The target was a T9SS type B sorting domain-containing protein from Flavobacteriaceae.

Target sequence: DKNGCLPDATLEISVIQYPKFFTPNGDGNNDTWRIKGANSSFYPSSNITIFNRYGKTVAIVPIDNIGWDGTYKGKVLPSNDYWFKIQLVDRKGKIHQHQGHFSLLRR

Starting antibody Fv, with the heavy (H:) and light (L:) chains each numbered sequentially: VH: QVQLVQSGAEVKKPGASVKVSCKGSGYTSDMLVTHWVRQAPGQRLEWIGEIIVNFGTPRYNQKFKGRVTLTVDISASTAYMELSSLRSEDTAVYYCARRPLDSPGSEIWGQGTLVTVSS VL: DVVMTQSPLSLPVTPGEPASISCRSSQSVVLDFGDILLNWYLQKPGQSPQLLIYGLSNRASGVPDRFSGSGSGTDFTLKISRVEAEDVGVYYCMQLSYEPHTFGQGTKVEIK

Folding the sequences together gives this model.
Amino acid sequence: DKNGCLPDATLEISVIQYPKFFTPNGDGNNDTWRIKGANSSFYPSSNITIFNRYGKTVAIVPIDNIGWDGTYKGKVLPSNDYWFKIQLVDRKGKIHQHQGHFSLLRR
Amino acid sequence: QVQLVQSGAEVKKPGASVKVSCKGSGYTSDMLVTHWVRQAPGQRLEWIGEIIVNFGTPRYNQKFKGRVTLTVDISASTAYMELSSLRSEDTAVYYCARRPLDSPGSEIWGQGTLVTVSS
Amino acid sequence: DVVMTQSPLSLPVTPGEPASISCRSSQSVVLDFGDILLNWYLQKPGQSPQLLIYGLSNRASGVPDRFSGSGSGTDFTLKISRVEAEDVGVYYCMQLSYEPHTFGQGTKVEIK
């Protein structure tokens, strides 16, 4: 979807989807956390900021990136809850904000 | 303008329960952390626990394990602290404090709720 | 539990002069990656506590720059560069690095 249009075509307003958890254990499944329903074709220069429960930024991930692998400064983070904010800037310069939370699960 | 308003003072007998509410207004974020603190007469502030809106397991000071329950009603912007099996040493002013998750410097406190436990 | 010990417990001040309050933890509160989750609060007479400093040295919203926090390891300091009459009350440090989060016993600041 290089041009940012999916088969179900969300016009200028995207429907952002994201997993409620991920399991970064290297099995090829759910190893990163990423969003769906947005890309740099619709939202140039847009990033996702991820926080821990104390408000510390633990990752900044571009929306087209393969996602966050659950590490900070080269160390794995423990199973816990994490929060994110997305500021999406569309081609007209309008700002769309989304936020949510997810779980990092290890075992 | 952001405000936290707590429920009114309560007088309870030993063994009873109390549920204190903490209603917020004026918030523009829905990722909020509420924590609860009490202050018994002549004593230092004591942390009870915290809860993050609509997510996660509440975290509790183990001193209160089994006696405290923290909950949130998101639609009412209200957090609750319920303390059971009350003892006379639970007499204190109970405070809620709330902050946006990503803005720790914006923490504000409710006015406090006096809970008196007497026989 | 991490015990927080404040010094002095009572601090008479003259408006216009500096003041300093010490807070010491019973163990290091420095987390992995160097974070120090240490807050300072002021409880004015008859009021709820209000946040002054969070995360060691960051001023909370609306707090004047005459307040500053610093420290390392187990020793922490709140400084008021020029005390004003409105600064009276009880000051508390609080560590949030370990659960349970714990407060110091308080330092009562009052005008001489």

Every structure and outcome described here came from a computational prediction, and none was measured in a laboratory.

Round 1 made the substitution H:Pro104Arg in CDR-H3, where the proline only grazed target Tyr54. Predicted binding stayed about the same, so the starting design remained the baseline. The arginine was just as peripheral to Tyr54. Nearby, H:Leu101 gained contact with target Gly55, and H:Arg99 lost its hydrogen bond to the backbone of target Arg53.

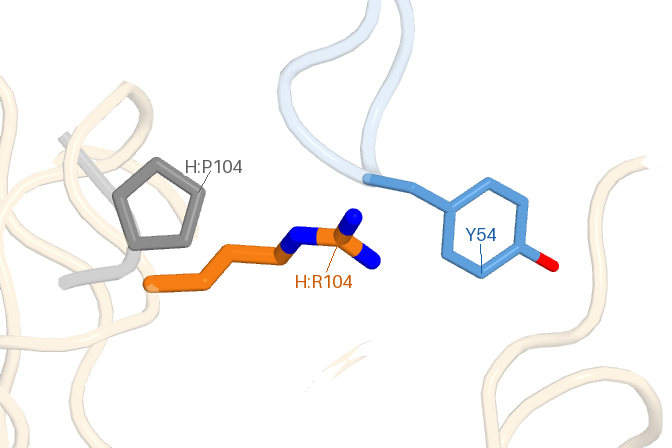
H:Pro104Arg beside target Tyr54, with the old side chain in gray, the new one in orange and the target in blue. In every panel, a dashed line is a polar contact in that particular model; the text goes by what most predictions agree on, which may be fewer bonds.

Round 2 tested H:Asp30Asn in CDR-H1, replacing an aspartate that hydrogen-bonded to target Gln99. The variant matched the baseline in silico and was not kept. Asparagine made the same hydrogen bond, which suggested that this contact did not need a negative charge.

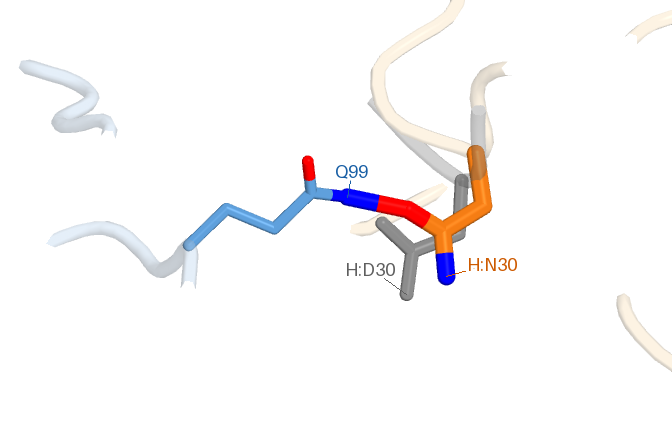
H:Asp30Asn next to target Gln99.

Round 3 paired H:Ser29Ala with H:Arg99Thr. The CDR-H1 serine had no consistent contact with the target, while the CDR-H3 arginine hydrogen-bonded to the backbone of target Arg53. The pair was expected to reduce affinity and was dropped. The model could not place this variant reliably, so there were no new contacts to read. Losing the arginine was the more plausible cause, although neither substitution was tested alone.

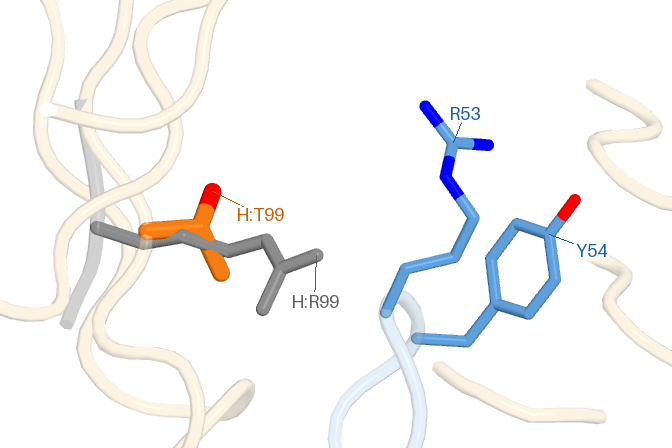
H:Arg99Thr with target Arg53 and Tyr54.

In round 4, L:Asp35Lys reversed the charge of a CDR-L1 residue that lay against target Lys56 and formed a salt bridge with it. By the model, this variant was far less likely to bind. Its position on the target was uncertain, but the chemistry offered a likely reason: an attractive charge pair had been exchanged for two lysines that would repel each other.

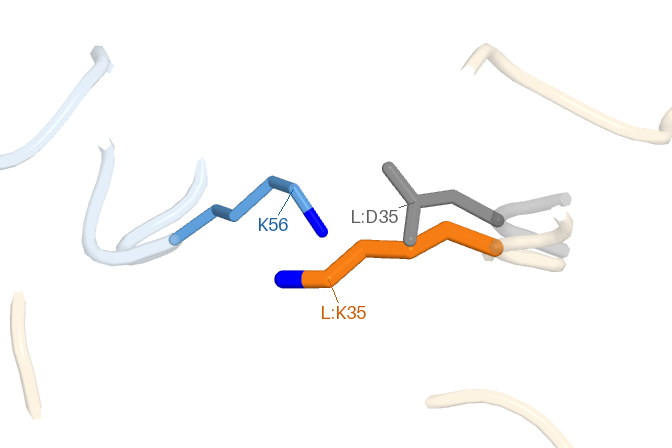
L:Asp35Lys near target Lys56, with the variant overlaid on the baseline pose.

Round 5 combined H:Phe55Pro with H:Arg99Glu. The CDR-H2 phenylalanine rested on target His101, and the arginine supplied the hydrogen bond to the backbone of target Arg53. The combination underperformed in silico and gave no dependable binding geometry. Proline removed an aromatic ring and may have bent the loop, while glutamate reversed a charge at the base of CDR-H3. Either could have been responsible.

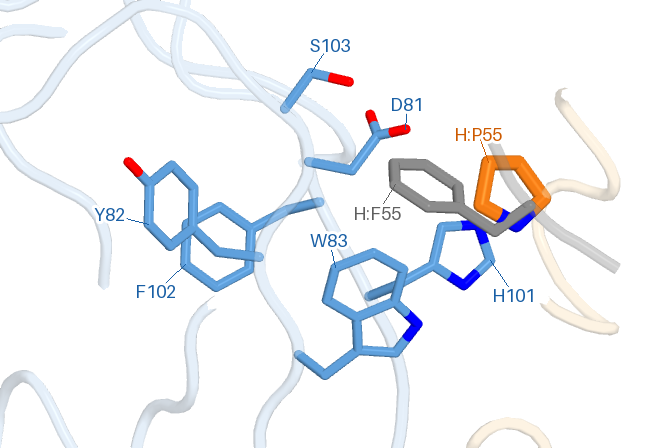
H:Phe55Pro with target His101, Trp83 and their neighbours.

Round 6 introduced H:Met31Glu and H:Ile52Lys. The CDR-H1 methionine lay across target Trp83, Lys85 and Gln99, and the CDR-H2 isoleucine touched target Arg53 and Trp83. The result was expected to be a much weaker binder, and no trustworthy complex emerged. Both substitutions put a charge where a nonpolar side chain had covered the tryptophan, and the new lysine may also have repelled Arg53. Their separate effects could not be resolved.

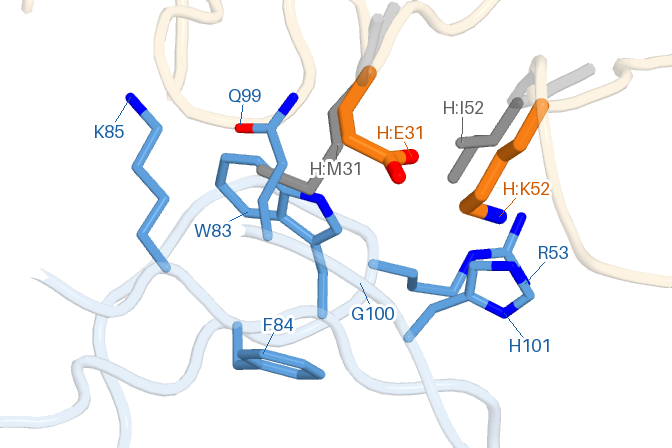
H:Met31Glu and H:Ile52Lys among target residues including Arg53, Trp83, Lys85 and Gln99.

Round 7 returned to the aspartate that hydrogen-bonded to target Gln99, this time with H:Asp30Ser. Expected affinity was essentially unchanged, and the aspartate stayed. Serine also made the hydrogen bond, so several small polar residues appeared able to serve here.

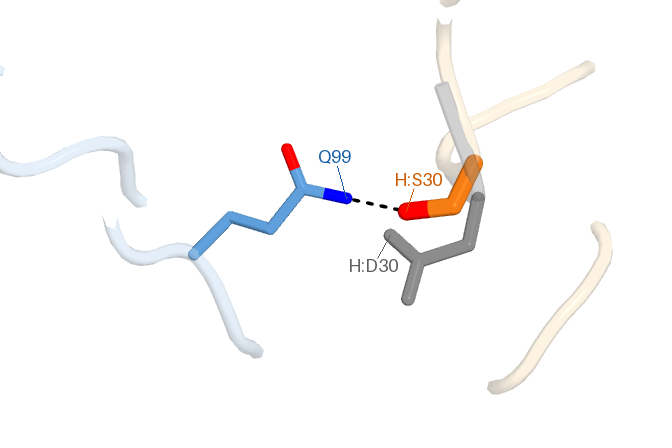
H:Asp30Ser next to target Gln99.

In round 8, H:Asp102Glu lengthened a CDR-H3 side chain that contacted target Phe51 and Lys85 and formed a salt bridge with the lysine. The modelled interface neither improved nor deteriorated, and the baseline stood. Glutamate kept the salt bridge and the Phe51 contact but no longer lay snugly against Lys85, while H:Leu101 picked up target Gly55. Preserving the charge probably made the extra length tolerable.

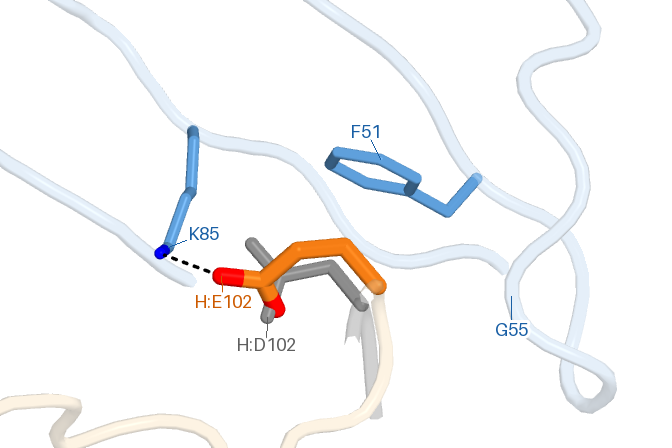
H:Asp102Glu with target Phe51, Gly55 and Lys85.

Round 9 made H:Arg99Lys and L:Asp35Pro together, replacing the hydrogen-bond partner of the target Arg53 backbone and the salt-bridge partner of target Lys56. The variant underperformed severely in silico, and its placement was too uncertain to show contacts. Lysine preserved the heavy-chain charge, whereas proline removed the light-chain acid and constrained the backbone. Round 4 made the aspartate the likelier source of the loss, without excluding a role for the arginine.

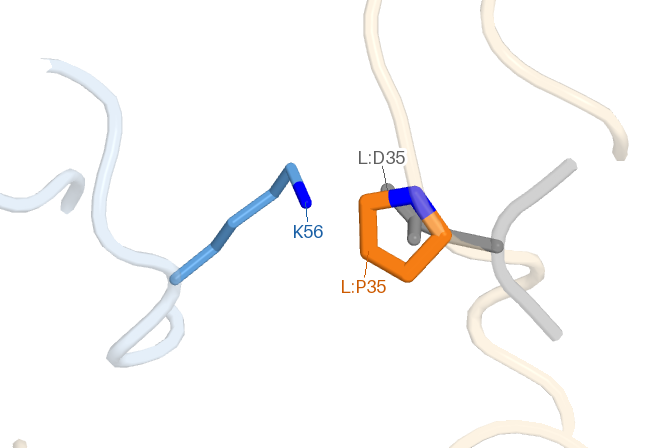
L:Asp35Pro near target Lys56.

Round 10 tested L:Leu37Tyr in CDR-L1, where the leucine sat against target Tyr54. The modelled interface improved, and this variant became the baseline. Tyrosine kept the Tyr54 contact and added a hydrogen bond to target Asn52. Elsewhere, L:Leu96 gained a backbone hydrogen bond to Tyr54, L:Glu99 formed a salt bridge with target Arg53, and H:Leu101 reached target Gly55, although H:Ile52 lost touch with Arg53. An aromatic ring with a polar tip seemed to suit this target loop, perhaps partly by changing how the light chain sat on it.

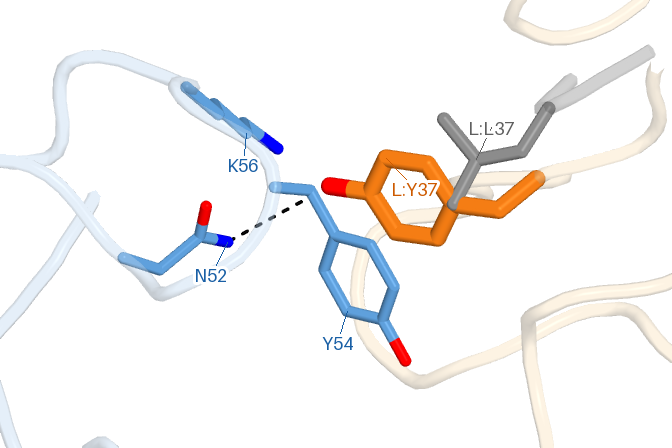
L:Leu37Tyr with target Asn52, Tyr54 and Lys56.

Round 11 changed that position again with L:Tyr37Thr, removing the side chain that touched target Tyr54 and hydrogen-bonded to target Asn52. This was expected to be a weaker binder than the new baseline, so tyrosine was retained. Threonine made no lasting contact with the target and was probably too short to span a gap that both leucine and tyrosine had crossed.

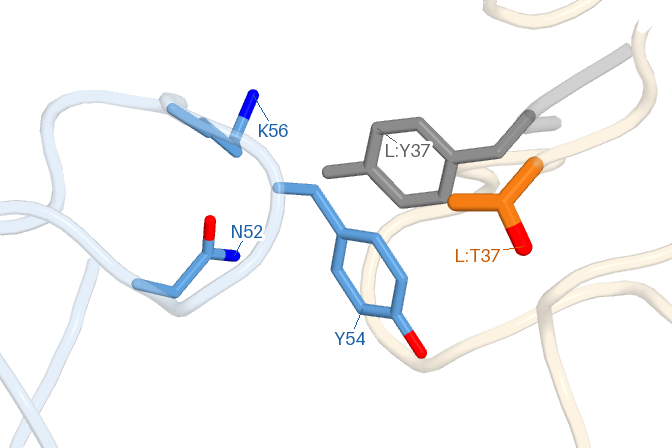
L:Tyr37Thr with target Asn52, Tyr54 and Lys56.

Round 12 joined H:Glu50Asp to H:Pro104Thr. The CDR-H2 glutamate formed a salt bridge with target Arg53, and the proline lightly brushed target Tyr54. By the model, the variant was about as likely to bind as the baseline, and neither substitution was carried forward. Aspartate kept the salt bridge, and threonine remained at the edge of Tyr54. The bridge from L:Glu99 to Arg53 disappeared, suggesting that it was dispensable.

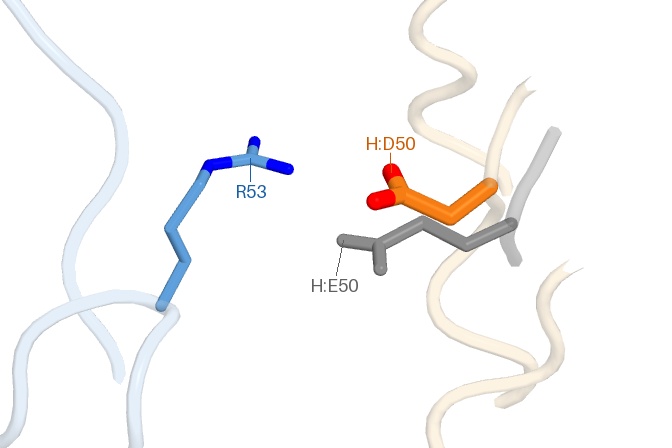
H:Glu50Asp beside target Arg53.

In round 13, L:Leu96Asp placed an acid in CDR-L3, at a residue that made a backbone hydrogen bond to target Tyr54. The substitution was expected to reduce affinity and was set aside. Aspartate kept that bond and even settled against Tyr54, so the contacts did not explain the result. One possibility was the cost of shielding a charge from water without a compensating partner.

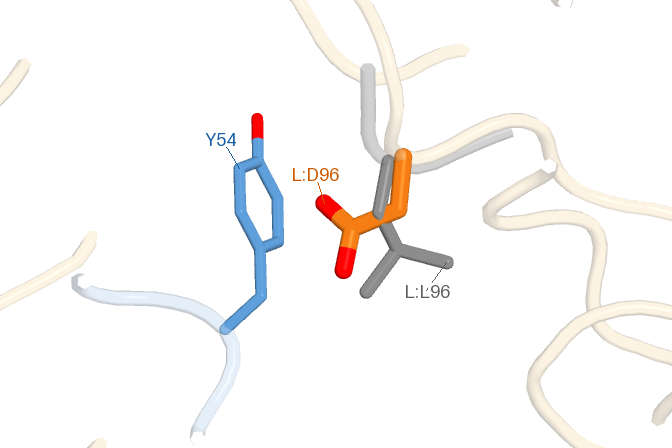
L:Leu96Asp beside target Tyr54.

Round 14 changed adjacent CDR-L3 residues with L:Leu96Ala and L:Ser97Arg. The leucine had its backbone hydrogen bond to target Tyr54, which the serine only skimmed. The modelled interface deteriorated, leaving the baseline in place. Alanine preserved the bond and arginine made only glancing contact, so no lost interaction accounted for the decline. The arginine's bulk or charge may have been unwelcome near this basic target loop, but its effect was not isolated.

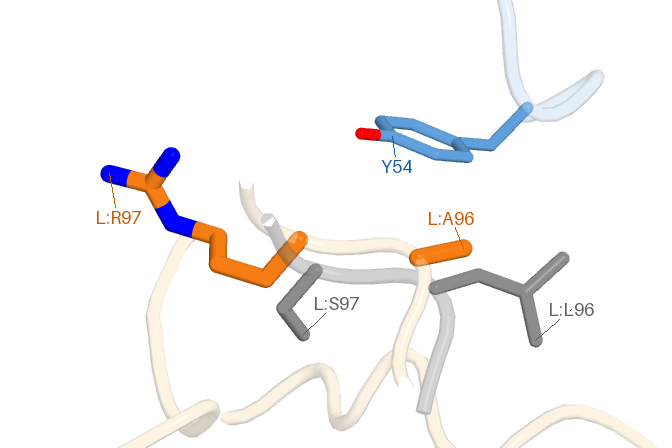
L:Leu96Ala and L:Ser97Arg with target Tyr54.

Round 15 tried L:Leu96Val, again at the leucine with the backbone hydrogen bond to target Tyr54. It performed on a par with the baseline in silico and was not adopted. Valine lost the bond and scarcely met Tyr54, but L:Ser97 gained a backbone hydrogen bond to that residue and L:Leu31 came into contact with it. H:Arg99 also lost its bond to the target Arg53 backbone. The neighbouring light-chain residues appeared to compensate.

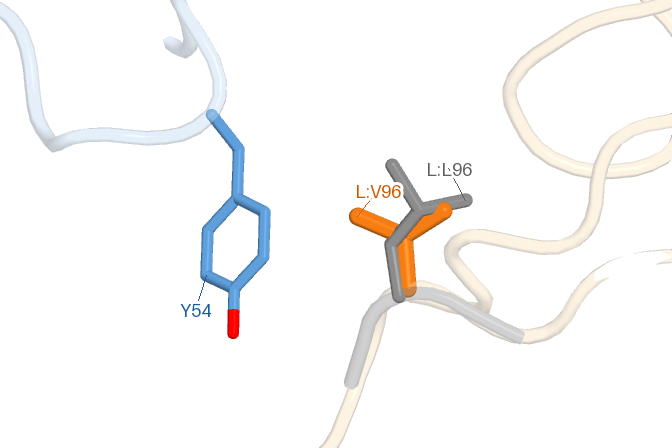
L:Leu96Val beside target Tyr54.

Round 16 made H:Met31Ile, where the methionine covered target Trp83, Lys85 and Gln99. The substitution was expected to enhance affinity and joined L:Leu37Tyr in the baseline. Isoleucine touched the same residues. Meanwhile, H:Asp30 gained a salt bridge with target Lys85, H:Ile52 regained target Arg53, and L:Ser97 made a backbone hydrogen bond to target Tyr54, while the bond from H:Arg99 to the Arg53 backbone was lost. The stiffer, branched side chain may have seated CDR-H1 better on the target's strands while keeping the contact nonpolar.

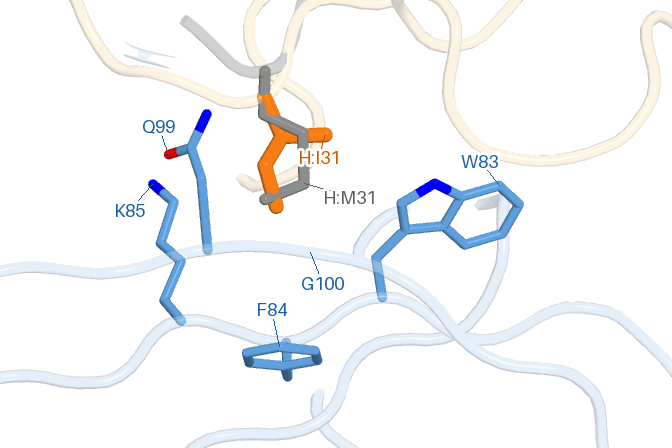
H:Met31Ile with target Trp83, Lys85, Gln99 and adjacent residues.

Round 17 combined H:Pro104Arg with L:Leu96Gly. The proline had only marginal contact with target Tyr54, and the leucine made a backbone hydrogen bond to it. The pair outperformed the baseline in silico, and both substitutions were kept. Arginine now hydrogen-bonded to the Tyr54 backbone, while glycine only brushed that residue. The same arginine had made no difference in round 1, so removing the leucine side chain may have given it room. However, the baseline had also changed since then, and glycine was never tested alone, so neither substitution could take the credit.

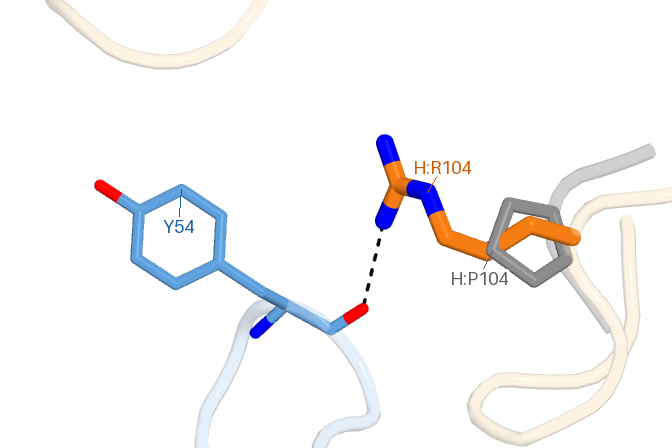
H:Pro104Arg beside target Tyr54.

The best design overall came from round 17 and carried H:Met31Ile, H:Pro104Arg, L:Leu37Tyr and L:Leu96Gly. It was expected to be a much stronger binder than the starting design, although its interface was predicted with only moderate confidence.

Its sequence was: VH: QVQLVQSGAEVKKPGASVKVSCKGSGYTSDILVTHWVRQAPGQRLEWIGEIIVNFGTPRYNQKFKGRVTLTVDISASTAYMELSSLRSEDTAVYYCARRPLDSRGSEIWGQGTLVTVSS VL: DVVMTQSPLSLPVTPGEPASISCRSSQSVVLDFGDIYLNWYLQKPGQSPQLLIYGLSNRASGVPDRFSGSGSGTDFTLKISRVEAEDVGVYYCMQGSYEPHTFGQGTKVEIK

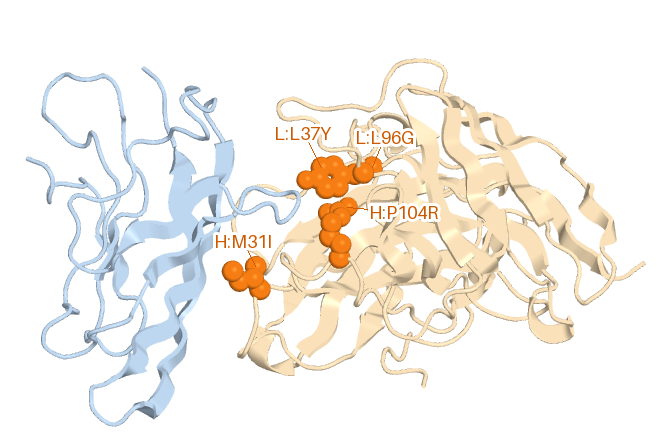
The whole final complex, with the target in pale blue, the binder in pale orange and the side chains that differ from the start as orange spheres.

Taken together, the predictions favored a binder that laid nonpolar side chains over target Trp83 and its surroundings. H:Ile31, H:Ile52 and H:Leu101 covered the tryptophan, and H:Phe55 rested on target His101. Around that patch they favored acids facing the target's basic residues: L:Asp35 at Lys56, H:Glu50 at Arg53, and H:Asp102 and H:Asp30 at Lys85. Either acid served at H:50 and H:102, and H:30 accepted small neutral polar residues when tested, before its salt bridge had appeared.

At target Tyr54, the predictions favored tyrosine at L:37, with nearby contacts from L:Leu31 and L:Ser97, and arginine at H:104 together with glycine at L:96. The hydrogen bond from L:Tyr37 to target Asn52 was absent from the final model, so the ring's reach may have mattered more than its hydroxyl.

The predictions argued most strongly against a positive charge at L:35 and against introducing charges at H:31 and H:52 together. They also disfavored a short side chain such as threonine at L:37, aspartate at L:96, and alanine at L:96 paired with arginine at L:97. Keeping H:Arg99 was the cautious choice: its hydrogen bond appeared dispensable, but every variant that replaced it underperformed in silico, always alongside another substitution.